The starting design is an antibody Fv that sits across the helices and a neighbouring strand edge of its target, the PTS HPr component phosphorylation site protein from Lachnospiraceae bacterium KH1T2. All structures and binding effects described here are computed, not measured.

Target sequence: MKKCLKINLKNEKQIKEFCNINAKSECDIDVEKGRGYIDGKSILGVLSLNLMKPIQVFLFGDDERIEELENQYKVSDLIFEG

Starting design: VH: QVQLVQSGAEVKKPGSSVKVSCKASGGIYRKSLFSWVRQAPGQGLEWMGWIVPVLGMANYAQKFQGRVIITADESSNTAYMELNSLKSEDTAVYYCAKDEGSYDSSGSSDYSDAFYIWGQGTMVTVSS VL: DIVLTQTPLSLPVSLGDQASISCRSSQSNPGRKANERFHWYLQKPGQSPKLLIYKGSYRVSGVPDRFSGSGSGTDFTLKISRVEAEDLGVYFCSQAEGLDRQTFGAGTKLELK

A model of the two together, with the target as the first chain:
Amino acid sequence: MKKCLKINLKNEKQIKEFCNINAKSECDIDVEKGRGYIDGKSILGVLSLNLMKPIQVFLFGDDERIEELENQYKVSDLIFEG
Amino acid sequence: QVQLVQSGAEVKKPGSSVKVSCKASGGIYRKSLFSWVRQAPGQGLEWMGWIVPVLGMANYAQKFQGRVIITADESSNTAYMELNSLKSEDTAVYYCAKDEGSYDSSGSSDYSDAFYIWGQGTMVTVSS
Amino acid sequence: DIVLTQTPLSLPVSLGDQASISCRSSQSNPGRKANERFHWYLQKPGQSPKLLIYKGSYRVSGVPDRFSGSGSGTDFTLKISRVEAEDLGVYFCSQAEGLDRQTFGAGTKLELK
Repeated sequence: MKKCLKINLKNEKQIKEFCNINAKSECDIDVEKGRGYIDGKSILGVLSLNLMKPIQVFLFGDDERIEELENQYKVSDLIFEG
Repeated sequence: QVQLVQSGAEVKKPGSSVKVSCKASGGIYRKSLFSWVRQAPGQGLEWMGWIVPVLGMANYAQKFQGRVIITADESSNTAYMELNSLKSEDTAVYYCAKDEGSYDSSGSSDYSDAFYIWGQGTMVTVSS
Repeated sequence: DIVLTQTPLSLPVSLGDQASISCRSSQSNPGRKANERFHWYLQKPGQSPKLLIYKGSYRVSGVPDRFSGSGSGTDFTLKISRVEAEDLGVYFCSQAEGLDRQTFGAGTKLELK
């Protein structure tokens, strides 16, 4: 199963929250960077992104794991809905 | 090119502390992850932890949790590792190491968490 | 915590031999990007470790093409097609996981017979 989300990381707190949430997840998490992707579980990978704008995130896993991860993003107010 | 230059060798008694410095020269000290790795005589490499200076965020290997403090001073481009309550088993060469650190905001995807740059090592000897 | 098992721990060779070093990860559920977090280092006597191969197969600039890395999932291999004297030393594999936590293998000593 694959799900696409937009994530907004506006400050250091949100960067740390995103990385911590991802590290605990069993999902694979790809984040779009130019024409390629970085590992959403890597703090170096996340820091390499242009965080001035929302980032495109792809979640891979079973439906239950993806829903759990998406809910954690929502609780931390990371989802961009524009 | 970035170079990592570490403080000199130290001889310490059990129960004391040591603080090793690692100065990054010739490069940009941004969006980098500085790690400390040690190697006891005749042994392999053991990761101790890292710091991300721009975030003030540190993470430690469980073995060292509670005994190690990793800090950074961005104004001097220097990272520090302090190890407390020293034991003879802490006798080792201590290395700082970092990723390449050359990522830009243009969308380049070629990043790596490998330790591309290593300090020269600092021998810490713990003996009574 | 991940454990990386390197085999062999000692690899005696003659110059010109092919050498092969294996690294197996205890990670039970490797992600689709396991290769990208797997690296190889060489430590020559009296020196700091040096990065040799990153992301499983990419050579660092200046590393000769007689070095090749391969593997996926939990099994990774470093090969040297023709060993030269400058290749002698201890080879370490490493794997990063989660928040860039690193684990090293115990090392493989490449030495002359």

Binder residues are marked HC (heavy chain) or LC (light chain), unmarked residues belong to the target, and numbering runs sequentially along each chain. HC L33, W50, L55 and M57 cover a hydrophobic patch around target I43, L44 and L47. LC R32, K33 and R37 form salt bridges with target D30 or D39. LC L99 rests against C19 and A23, while LC D100 hydrogen-bonds to S42 and the backbone of I43 and L44. This design is the first reference, and a variant replaces the reference only by improving on it.

Together, HC L55Y, HC S109K and LC D100H are expected to reduce affinity. HC L55 touches E12, I15, I43 and L47, whereas the tyrosine keeps only L47. The histidine loses the aspartate's hydrogen bonds, the lysine finds no steady partner, and the pose shifts. The loss cannot be assigned to any one mutation.

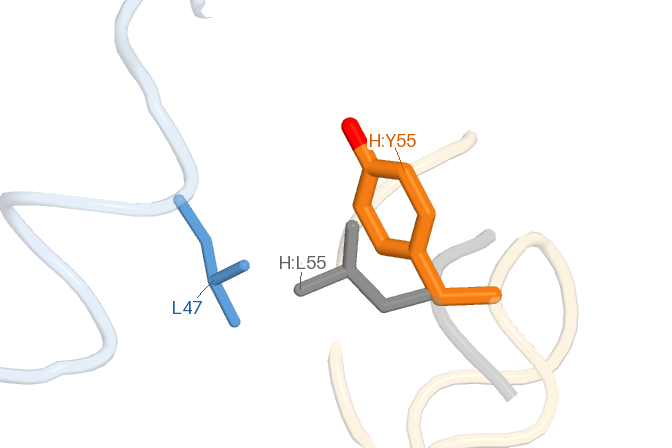
HC L55Y beside target L47, with the old binder overlaid on the new pose, the old side chain gray, the new one orange and the target residue blue. In every panel, a dashed line is a polar contact in that particular model; some don't hold up in repeat predictions, and the text doesn't count them.

LC D100P alone is predicted to be neutral. Proline gives up the hydrogen bonds to S42, I43 and L44, but HC V52 now meets I43 and HC Y111 reaches D39 and S42, which may compensate.

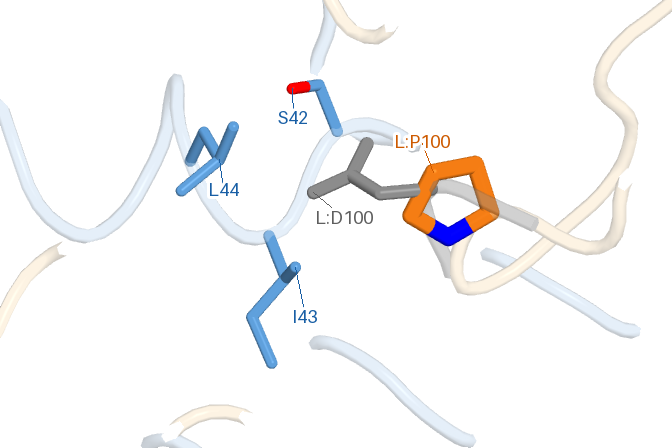
LC D100P with target S42, I43 and L44.

With LC G31F, the modelled interaction stays about as strong. The glycine only grazes D28, and the phenylalanine makes no lasting contact, so its ring apparently has nothing to bury itself against.

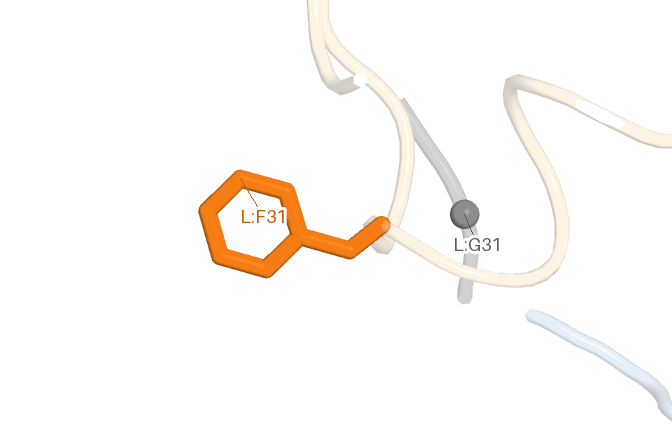
LC G31F, with the old binder overlaid on the new pose and no target residue near enough to draw.

Combining HC G107D, LC R37Y and LC G98P gives a far better predicted binder. The tyrosine exchanges a salt bridge with D39 for a hydrogen bond and lies against D39 and S42. The proline settles against A23 and K41, where glycine offered little, and may also stiffen CDR-L3. HC D107 only brushes K33. The contacts suggest that the light-chain packing matters most, but no variant separates the three. All are carried into the new reference.

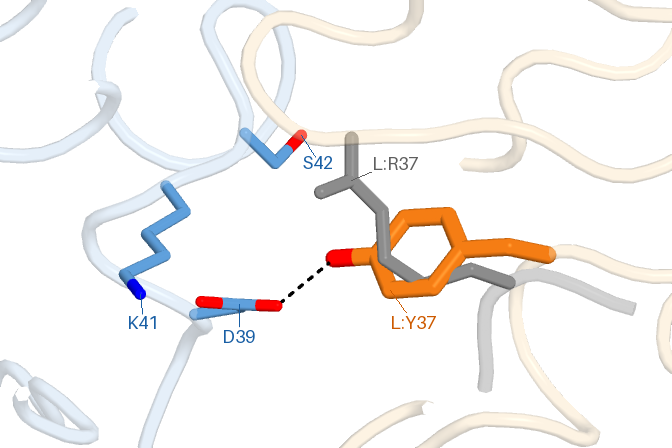
LC R37Y with target D39, K41 and S42.

With HC L33Y, HC L55Y and HC G56E, the modelled interface deteriorates sharply. HC Y33 keeps L44 but loses I43, HC Y55 again holds only L47, and the glutamate has no steady partner. The pose shifts, perhaps because the rigid rings fit poorly where branched leucines sat.

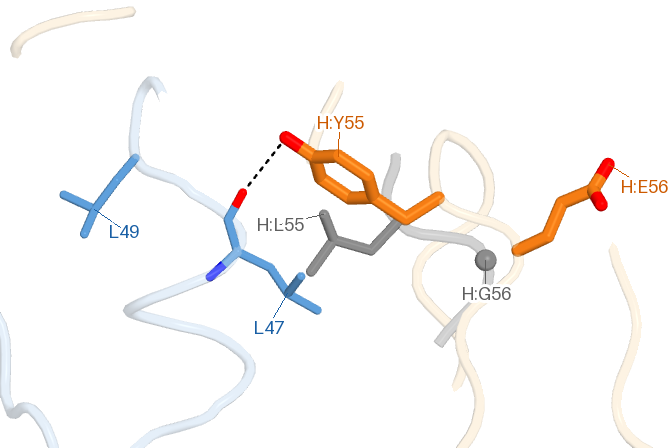
HC L55Y and HC G56E with target L47 and L49, the old binder overlaid on the new pose.

On its own, HC L33Q is predicted to be strongly deleterious. Leucine spans I43 and L44, while glutamine reaches only L44, and HC Y103 loses its contact with that residue. A polar amide is probably costly to bury against this hydrophobic pair.

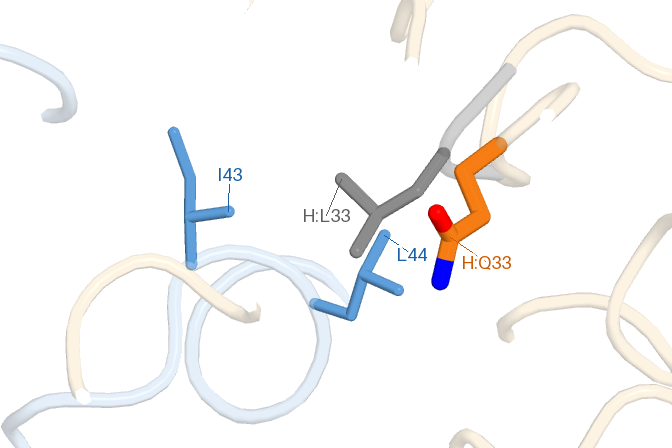
HC L33Q with target I43 and L44.

The variant carrying HC V52I, HC S109G and LC D100L is a poorer predicted binder. The isoleucine adds a contact with I43 and the glycine a backbone hydrogen bond to K33, but the leucine forfeits the aspartate's hydrogen bonds. Since proline earlier shed those bonds without penalty, they are unlikely to be the whole explanation. HC L33 also parts from I43, and LC P98 from K41, which may contribute.

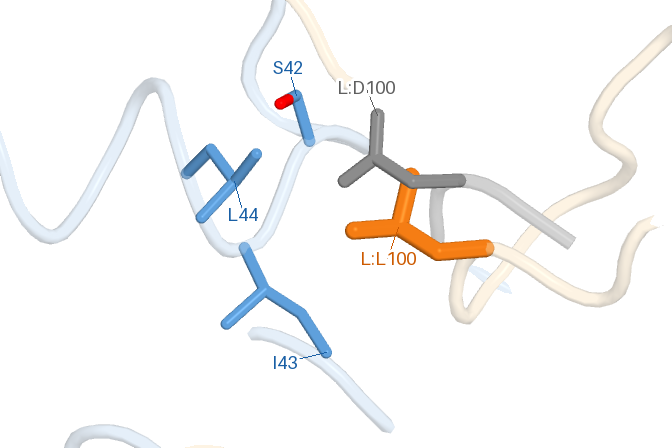
LC D100L with target S42, I43 and L44.

After LC L99G, the modelled interaction gets weaker. The main-chain hydrogen bond with K41 survives, but nothing replaces the leucine against C19 and A23. The side chain therefore seems to matter, through hydrophobic burial or by restraining the loop.

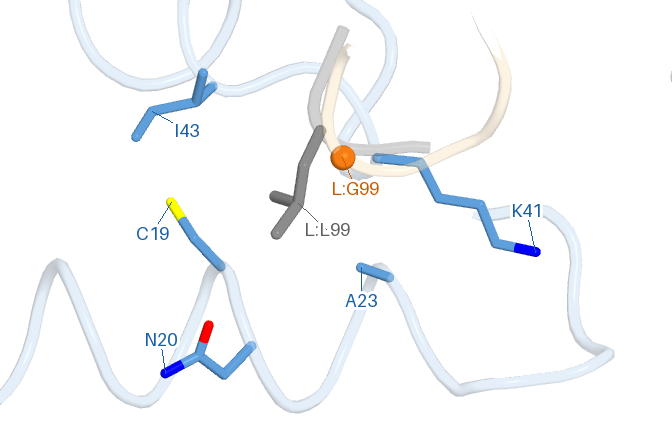
LC L99G with target C19, N20, A23, K41 and I43.

HC L55D, LC K33N and LC L99F are together expected to reduce affinity greatly. This variant has no reliable pose, so its contacts cannot be read. Judging from the reference, the mutations put a charge beside I15 and L47, remove a salt bridge to D30 and add bulk against C19 and A23. Any of these could be responsible.

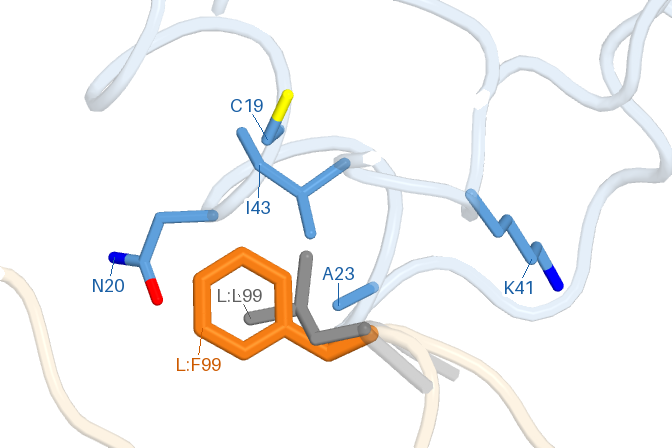
LC L99F with target C19, N20, A23, K41 and I43.

LC G31S is predicted to be beneficial, and this variant becomes the reference. The glycine has no steady contact, and the serine only grazes D28, too little to explain the gain. A small polar side chain may help settle CDR-L1 beside the acidic strand in a way that phenylalanine does not.

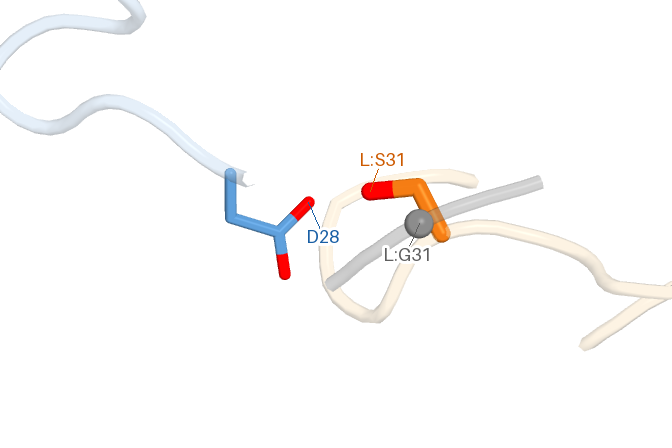
LC G31S with target D28.

HC Y103N leaves predicted affinity about the same. The tyrosine lies against L44 and S48 and makes a backbone hydrogen bond to K33, whereas asparagine merely skims K33. Those contacts appear dispensable, perhaps because other residues also cover L44. The reference keeps its tyrosine.

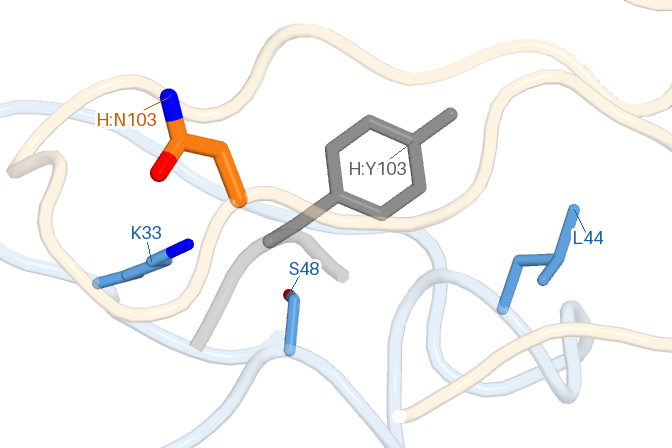
HC Y103N with target K33, L44 and S48.

HC S112K makes a far poorer predicted binder. Neither side chain does more than brush L44, so the damage seems indirect. HC L33 loses I43, and LC K33 loses both its salt bridge to D39 and its hydrogen bond to the I29 backbone. The long, charged lysine may disturb how the loops fit together.

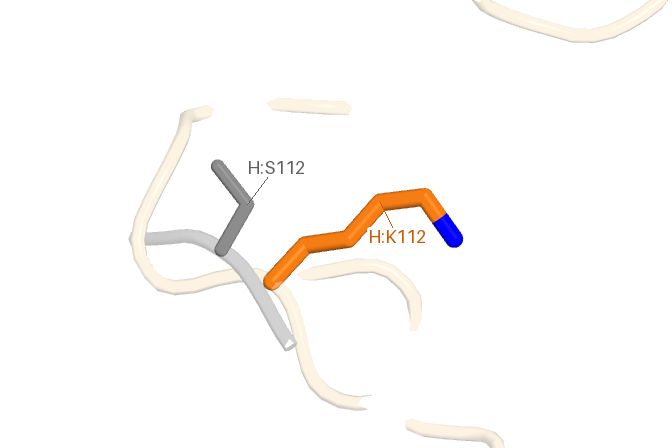
HC S112K, with no target residue near enough to draw.

The mutation HC W50F is predicted to be neutral and is not carried forward. Phenylalanine meets I43 as tryptophan does, suggesting that a single aromatic ring suffices.

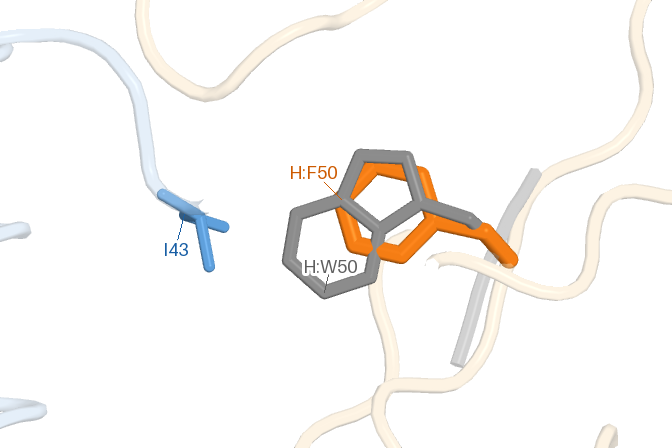
HC W50F with target I43.

With HC D99Y, the modelled interface deteriorates. Both side chains touch L44, but HC L33 loses its contact with I43. Although tyrosine looks a more natural partner for leucine, its bulk may displace neighbouring packing.

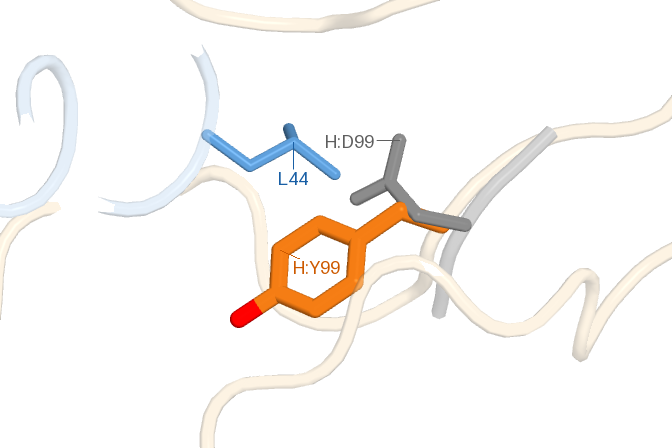
HC D99Y with target L44.

HC V52Y makes the modelled interaction much weaker. Valine contacts both I43 and L47, and tyrosine only L47. Nearby, HC L55 loses I15 and its backbone hydrogen bond to K16, so the ring probably pushes CDR-H2 out of place.

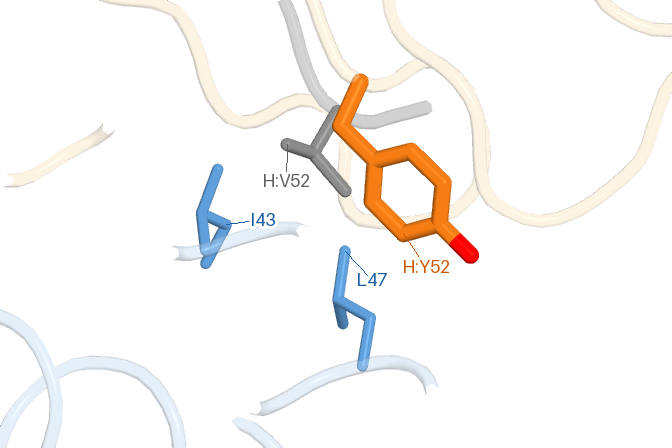
HC V52Y with target I43 and L47.

LC D100E is expected to leave affinity essentially unchanged. Glutamate preserves the hydrogen bonds to S42 and the I43 backbone and adds one to the L44 backbone. Either carboxylate plausibly suits the exposed amide groups at the start of this helix, and the aspartate stays.

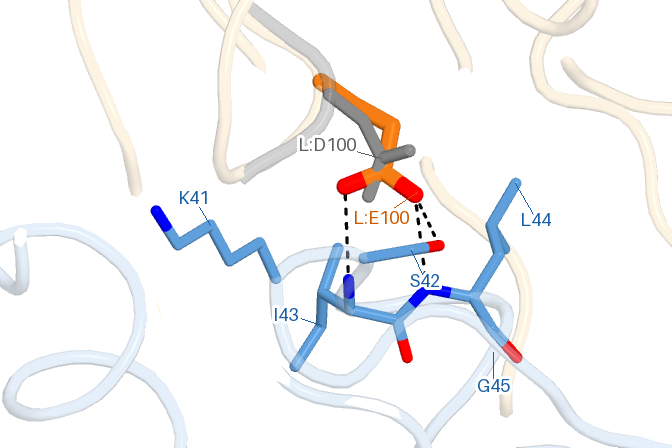
LC D100E with target K41, S42, I43, L44 and G45.

The best design overall carries HC G107D, LC G31S, LC R37Y and LC G98P. It is a far better predicted binder than the start, and its interface is modelled with confidence.

Final design: VH: QVQLVQSGAEVKKPGSSVKVSCKASGGIYRKSLFSWVRQAPGQGLEWMGWIVPVLGMANYAQKFQGRVIITADESSNTAYMELNSLKSEDTAVYYCAKDEGSYDSSDSSDYSDAFYIWGQGTMVTVSS VL: DIVLTQTPLSLPVSLGDQASISCRSSQSNPSRKANEYFHWYLQKPGQSPKLLIYKGSYRVSGVPDRFSGSGSGTDFTLKISRVEAEDLGVYFCSQAEPLDRQTFGAGTKLELK

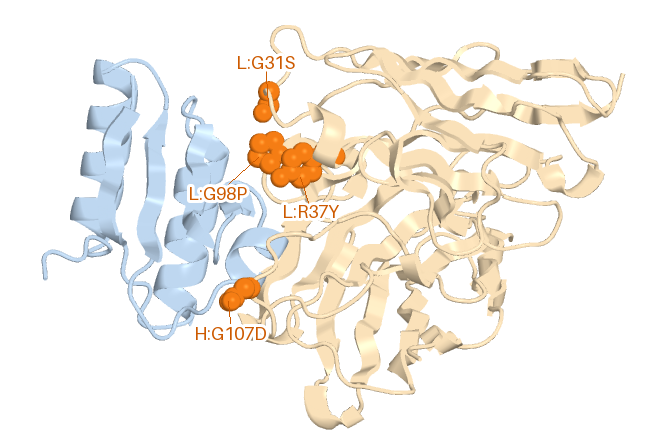
The final complex, with the target pale blue, the binder pale orange and the side chains that differ from the start as orange spheres.

Against this target, the predictions favor closely fitting hydrophobic side chains on the helices: leucine at HC 33 for I43 and L44, valine at HC 52 for I43 and L47, leucine at HC 55 for I15 and L47, and leucine at LC 99 for C19 and A23. Along the acidic edge formed by D28, D30 and D39, the favored design keeps positive charges at LC 32 and 33, with a small serine beside them at LC 31. Tyrosine at LC 37 and proline at LC 98 add packing, although their predicted benefit is established only jointly with HC G107D.

There is latitude for phenylalanine at HC 50, asparagine at HC 103, and glutamate or proline at LC 100. The predictions disfavor a polar amide at HC 33, tyrosine at HC 52 or 99, lysine at HC 112 and removal of the side chain at LC 99. Tyrosine or aspartate at HC 55 is also suspect, though seen only alongside other mutations.